# Mutations at the interface of a minibinder with a DUF695 protein

A helix-borne tryptophan is the most distinctive residue of this site on a bacterial DUF695 domain-containing protein. It lies near acidic residues and a sheet that presents both polar and nonpolar side chains. The binder is a 68-residue miniprotein with a helix and four strands. All structures described here, and all gains, losses and neutral effects, are computed estimates rather than measurements.

Target sequence: MTDYRVSIPKENYQLVEFVQNDLPGIGVINESLCDFEPKAVFAWHLSLMVIFEDLIENGMPSEAEREIVDPFGDALDSVFKGGDLKKPNALFLARITWNRTRELIYRVYEPTPPHAYLSNMIAEKTQPRPFDYRIENDPEWELAAWHLNAARGGHT

Starting binder sequence: PTYEELEQMALEEAKRKYPGATRDKAQFFFLMLLGYVVFTYEGHKYQMNLEYDPEKDSLKVLETVRTV

Each trial mutates the running best and is compared with it. Mutations are always in the binder and carry forward only where stated.

## The first strand and the far edge of the binder's sheet

F28R+F30N in the binder is expected to lower affinity for the target sharply. In the starting design, F28 on the first strand only grazes target R134, while F30 in the following loop hydrogen-bonds through its backbone to target D132. The variant cannot be placed reliably on the target. An arginine near R134 may be repelled, or the phenylalanines may support the local fold, but the two mutations cannot be judged separately.

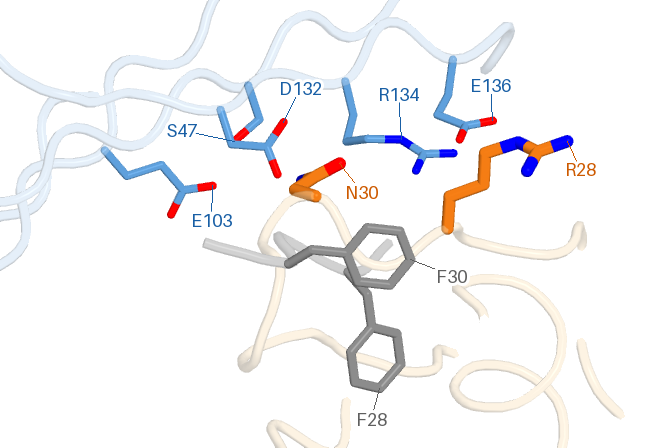
F28R+F30N is laid onto the starting pose near target D132, R134 and E136, with old side chains gray, new ones orange and target residues blue. The close-ups each come from a single predicted structure, whose polar contacts are dashed; the discussion ignores those that don't recur across predictions.

E63R, on the fourth strand, is predicted to improve affinity greatly. The glutamate packs against target Q20. The arginine keeps that contact, adds a hydrogen bond to Q20 and reaches target F18 and W146, the helix tryptophan. Its long chain and flat, hydrogen-donating tip plausibly suit a patch where an amide lies among aromatic rings. This variant becomes the running best.

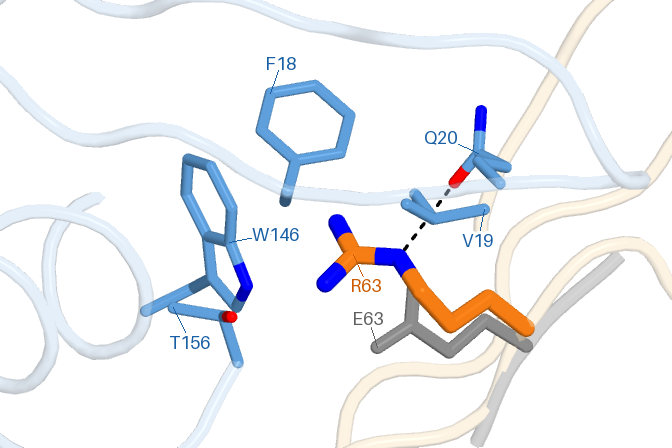
E63R is shown with target F18, Q20 and W146.

All told, the K25H+F28H variant is modelled to bind far more weakly. In the running best, K25 hydrogen-bonds to the backbone of target N137 and lies against D138 and L143, while the binder's F28 backbone bonds to target R134. No dependable complex emerges for the variant. Histidine, shorter than lysine and mostly uncharged, may serve this acidic stretch poorly, although the loss of F28 could matter as much.

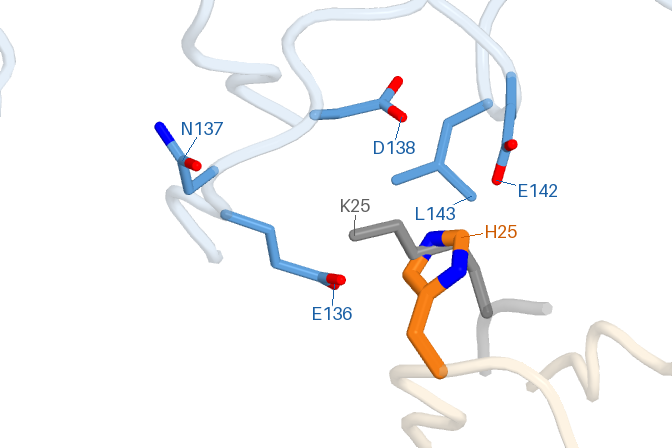
K25H is shown with target N137, D138 and L143.

D24V+V65L probably impairs binding, and by a wide predicted margin. V24 removes a negative charge from beside target E142 but makes no lasting contact, and L65 keeps the valine's contact with target W146 while losing T156. Binder R23 gains salt bridges to target E140 and E142, whereas binder K25 stops packing against target D138 and L143, and binder M32 leaves target V50. The lost packing may outweigh the better charge pairing.

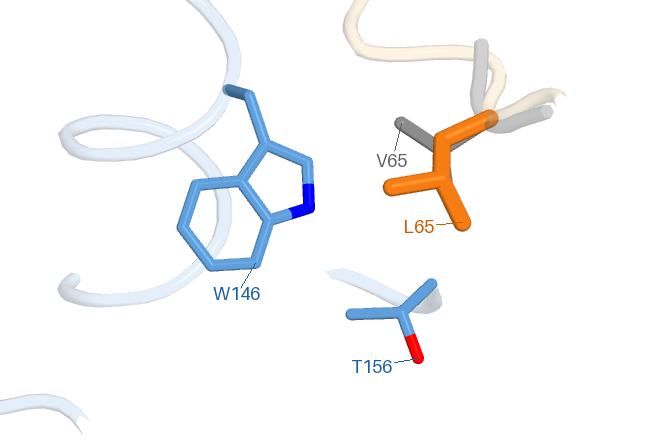
V65L is shown with target W146 and T156.

## The binder's helix and the target strand around R134

For Y3T+R63N, the model indicates severely impaired binding. Beforehand, Y3 on the binder's helix rests on target R134, and binder R63 engages target F18, Q20 and W146. Afterwards the binder has no well-defined position. Both replacements are shorter and may fail to reach those partners, but the share of each is unknown.

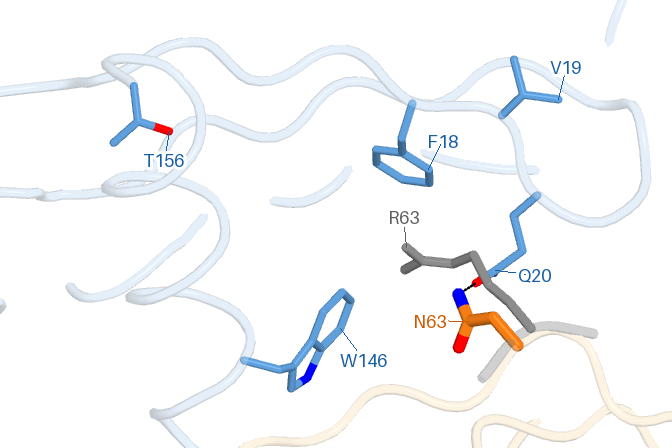
R63N is shown with target F18, Q20 and W146.

Y3H+V68D is expected to raise affinity substantially. H3 retains the tyrosine's packing against target R134 and adds hydrogen bonds to D132 and R134. At the binder's C-terminus, D68 brushes target N149, where valine had no stable contact. Binder R23 also forms salt bridges to target E140 and E142, and binder D24 no longer sits against E142, though binder K25 loses its packing with target D138. Histidine can both donate and accept hydrogen bonds, which may suit the adjacent acid and base, but its effect is not isolated. Both mutations carry forward.

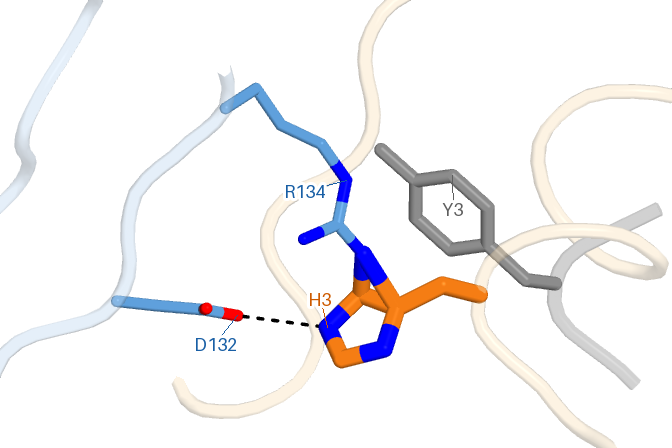
Y3H is shown with target D132 and R134.

Q27I+F29R is predicted to weaken affinity greatly. Binder Q27 lies against target R134, and binder F29 covers target S47, M49, D132, Y133 and R134. The variant yields no trustworthy arrangement. The phenyl ring spans neighbouring target strands, where burying a charge is likely to be costly, though I27 may also contribute.

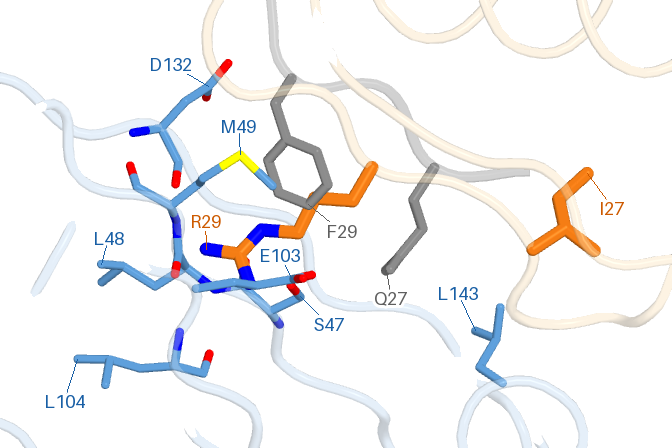
Q27I+F29R is laid onto the earlier pose near target S47, M49, D132 and L143.

The L11K+F30V variant is modelled to bind more strongly. Position 11 on the helix has no persistent target contact as either residue, and V30 keeps the backbone hydrogen bond to target D132, so that bond needs no aromatic side chain. The gains appear elsewhere: binder E4 forms a salt bridge with target R134, binder K25 regains its packing with target D138, and binder Q27 bonds to the backbone of target H45. The benefit therefore seems indirect, perhaps a small change in how the binder sits. Both mutations join the running best.

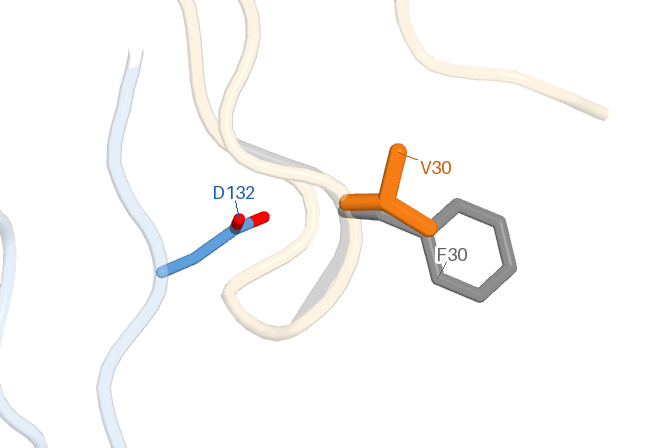
F30V is shown with target D132.

## The flanks at target Q20 and L143

K60D+L62A probably makes little difference to predicted binding. On the fourth strand, D60 loses the lysine's hydrogen bond to target N21. A62 still touches target Q20 but gives up the leucine's contacts with N21 and W98, while binder R63 picks up target F18. The lost contacts appear dispensable or compensated.

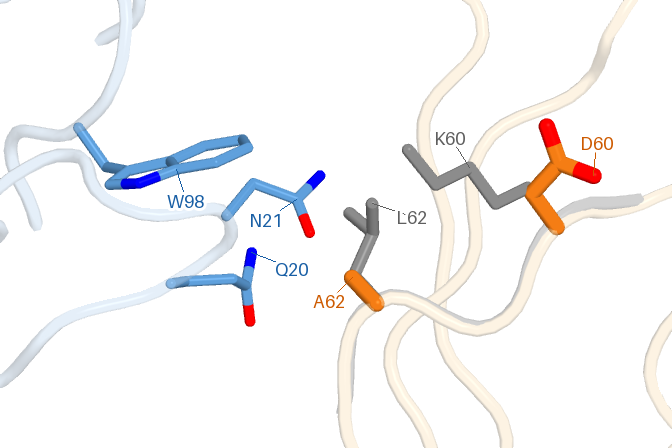
K60D+L62A is shown with target Q20, N21 and W98.

For V38A+D68M, the model indicates essentially unaltered binding. On the second strand, A38 keeps target L143 but loses E142, and M68 drops the aspartate's faint contact with target N149. Binder K25 loses its salt bridges to target D138 and E142, while binder K45 gains one to E142 and binder Y36 meets target L143. Neighbouring side chains seem able to stand in for one another here.

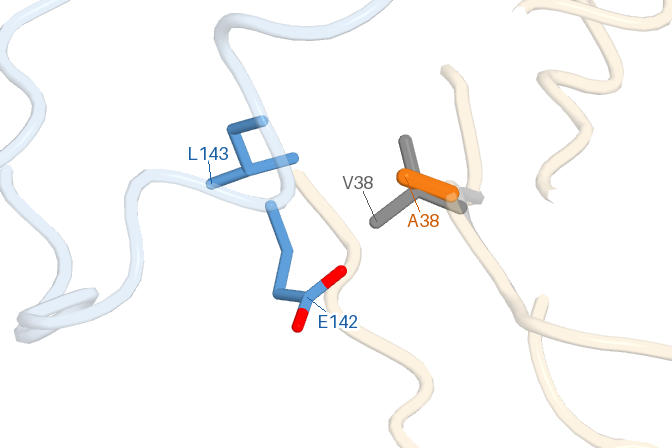
V38A is shown with target E142 and L143.

## The loops on either side of the first strand

M32A is expected to leave affinity roughly intact. In the loop after the first strand, the methionine lies across target M49, V50, I51, F131 and D132. Alanine retains only I51 and adds a backbone hydrogen bond to target R100. The bonds from binder H3 to target D132 and from binder Q27 to target H45 also lapse. Losing so much at no clear cost is not well explained by the contacts, although the new bond may compensate in part.

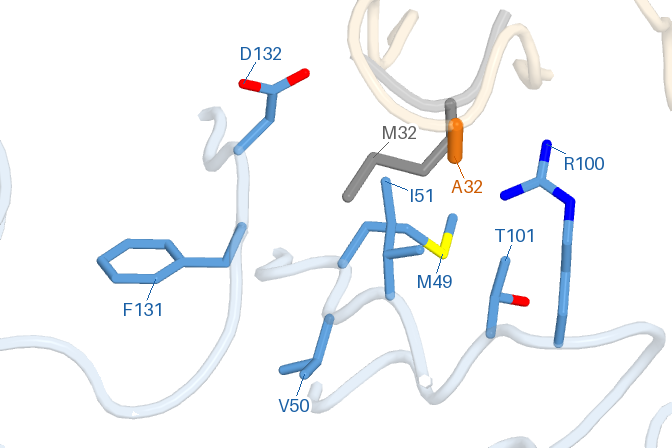
M32A is shown with target M49, I51, R100 and F131.

R23L+Q27R is predicted to weaken affinity severely. In the running best, R23 pairs with target E140 and E142, while binder Q27 bonds to the target's H45 backbone and packs against R134 and L143. The variant has no reliable placement. Leucine cannot form the salt bridges, and an arginine at position 27 may crowd or repel target R134. Either change could be responsible.

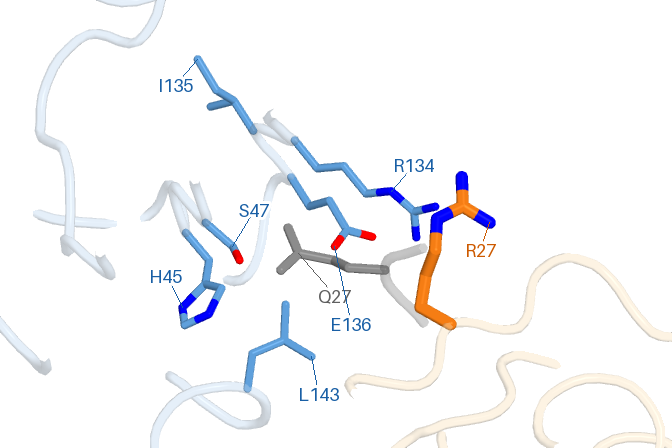
Q27R is shown with target H45, R134 and L143.

## The face of the binder's sheet

Overall, the Q47I+D68E variant is modelled to bind about as strongly as the running best. On the third strand, isoleucine rests on target W146 as glutamine did, and E68 loses the marginal contact with target N149. Hydrogen bonds from binder N49 to target Q20 and from binder K60 to target N21 disappear. The broad tryptophan ring apparently accepts either a polar or a nonpolar partner at position 47.

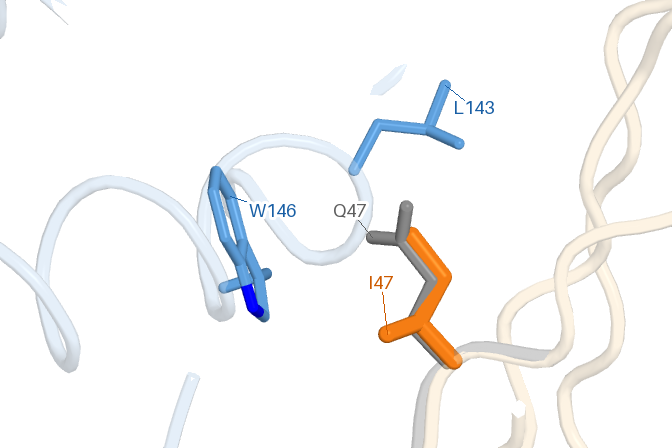
Q47I is shown with target L143 and W146.

F29D+R63K probably impairs binding, with a large computed loss. Before mutation, F29 covers the target sheet around M49 and Y133, and binder R63 hydrogen-bonds to target Q20 and the T156 backbone. No credible complex results for the variant. Aspartate removes the ring and would put a negative charge near target D132, while lysine keeps the charge of arginine without its flat, branched tip. Both could be costly.

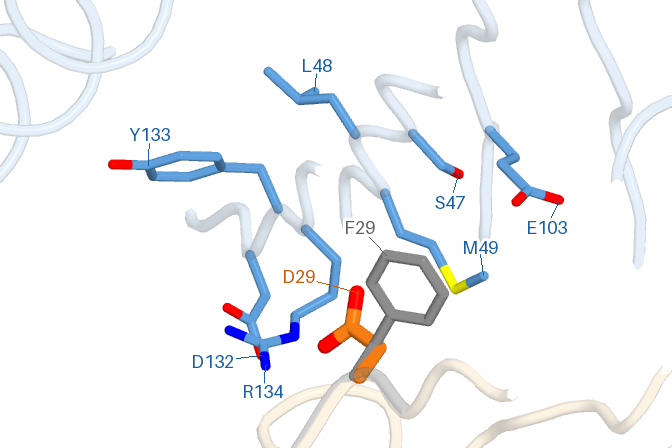
F29D is laid onto the earlier pose near target M49, D132, Y133 and R134.

For E7Q+F29E, the model indicates strongly impaired binding. The mutations remove the charge behind the salt bridge from binder E7 to target R134, along with the F29 ring that lies on the target sheet, and the binder's position becomes uncertain. Arginine, aspartate and glutamate at position 29 all accompany large losses. This suggests that the position needs a nonpolar side chain, although each is tested with a second mutation.

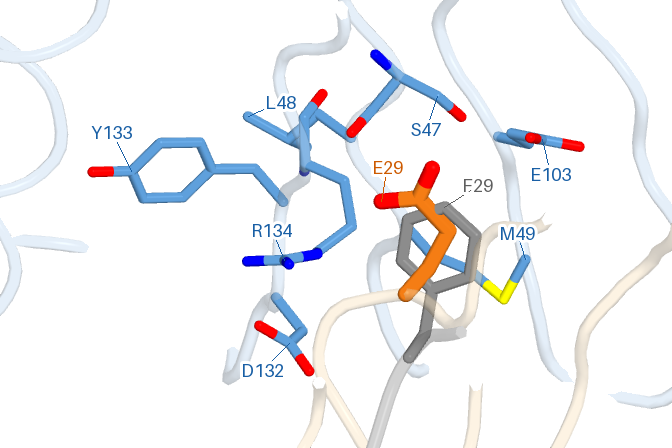
F29E is laid onto the earlier pose near target S47, M49, D132 and R134.

V65A is expected to leave affinity largely intact. Valine on the fourth strand packs against target W146, H155 and T156, whereas alanine only skims W146 and T156. Close packing at this position seems to add little.

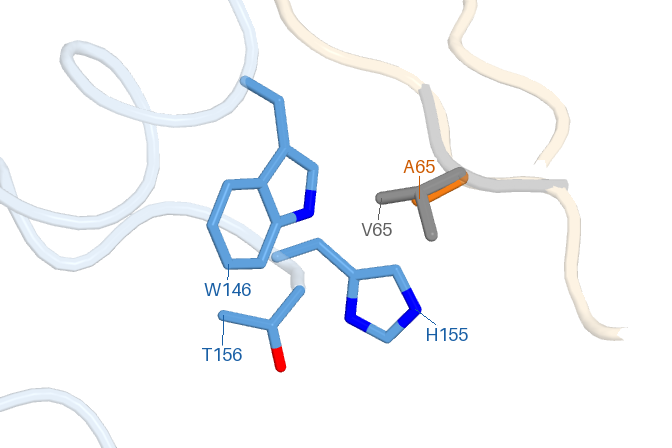
V65A is shown with target W146, H155 and T156.

N49H is predicted to leave affinity much as it is. Both side chains reach from the third strand to pack against target Q20 and hydrogen-bond with it, so the histidine ring appears to do the amide's job. Elsewhere, binder R63 gains contact with target F18, and binder R23 stops packing against target E142.

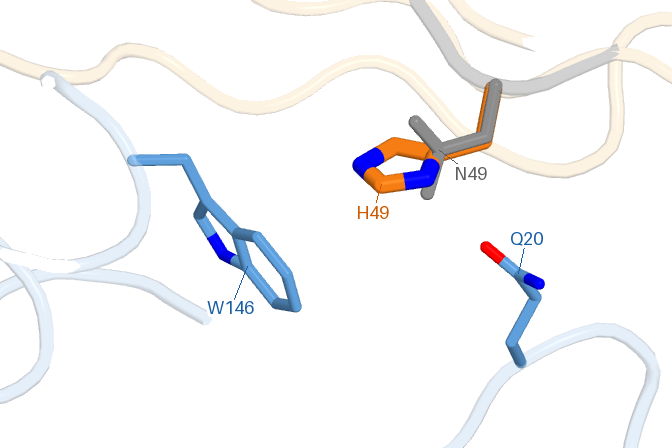
N49H is shown with target Q20 and W146.

## The loop against target I51

All told, the R23N+M32A variant is modelled to bind with little change in strength. N23 gives up the salt bridges to target E140 and E142 and scarcely reaches the latter. A32 again trades most of the methionine's packing for a backbone bond to target R100, keeping I51. Since M32A alone is also neutral, the R23 salt bridges appear dispensable. That points toward Q27R in the earlier R23L+Q27R loss, though leucine and asparagine need not behave alike.

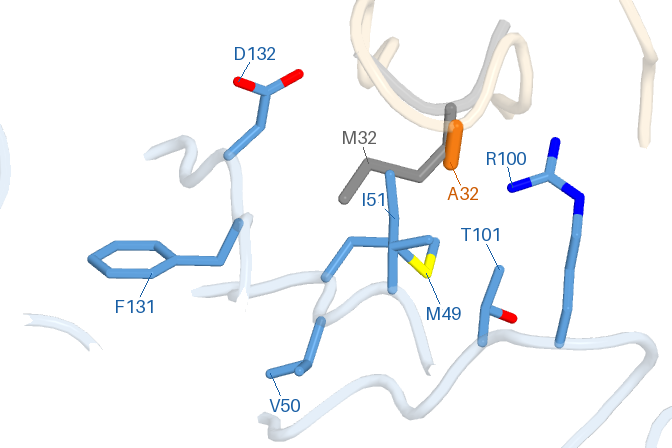
M32A is shown with target M49, V50, I51 and R100.

M32Y+L62I probably impairs binding, according to the prediction. Y32 keeps target M49 and I51 but leaves V50, F131 and D132 for N99, R100 and T101, hydrogen-bonding to N99. I62 keeps target Q20 and loses N21 and W98. Binder K60 also loses its bond to target N21, and binder E7 comes near the like-charged target E136. Alanine at position 62 sheds the same packing in a neutral trial, so a loop shifted by the bulky tyrosine is a plausible cause, but the branched isoleucine is not excluded.

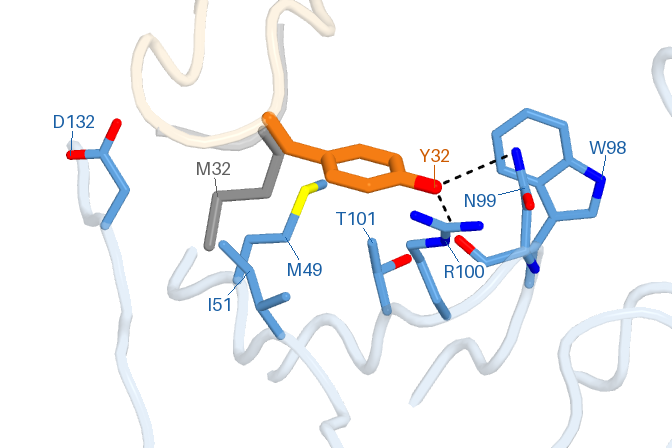
M32Y is shown with target M49, I51, N99, R100 and T101.

## The interface as a whole

The best design of the series carries Y3H+L11K+F30V+E63R+V68D. It is predicted to bind far more strongly than the starting design, and its interface is modelled with confidence.

Best binder sequence: PTHEELEQMAKEEAKRKYPGATRDKAQFFVLMLLGYVVFTYEGHKYQMNLEYDPEKDSLKVLRTVRTD

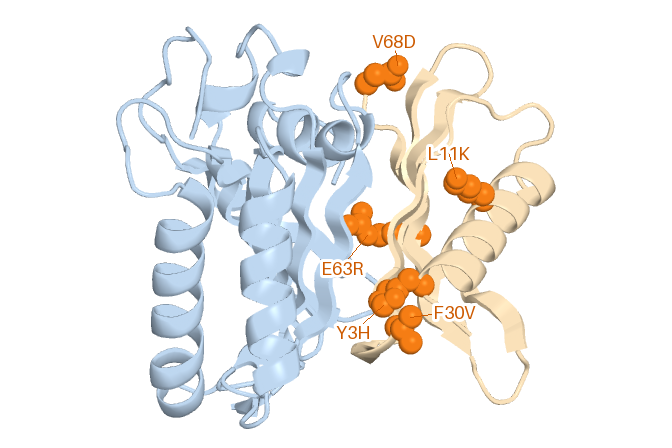
The whole complex is shown with the target pale blue, the binder pale orange and side chains that differ from the start as orange spheres.

The predictions favor a binder that lays a nonpolar ring, F29, across the target sheet near M49 and Y133, next to a backbone hydrogen bond from position 30 to target D132. They favor arginine at binder position 63, facing target Q20, which is the only gain traced to a single mutation. With less certainty, because the evidence comes from paired mutations, they favor histidine at position 3 and acidic helix residues around target R134, lysine at position 25 beside target N137 and D138, and glutamine at position 27 near the target's H45 backbone.

Binder positions 32, 38, 62 and 65 tolerate alanine, and positions 23, 47, 49, 60 and 68 each accept a substitution with little predicted effect. The changes to avoid are charge at position 29 above all, then arginine at 27, arginine or histidine at 28, a shorter side chain at 63, and the pairs D24V+V65L and M32Y+L62I.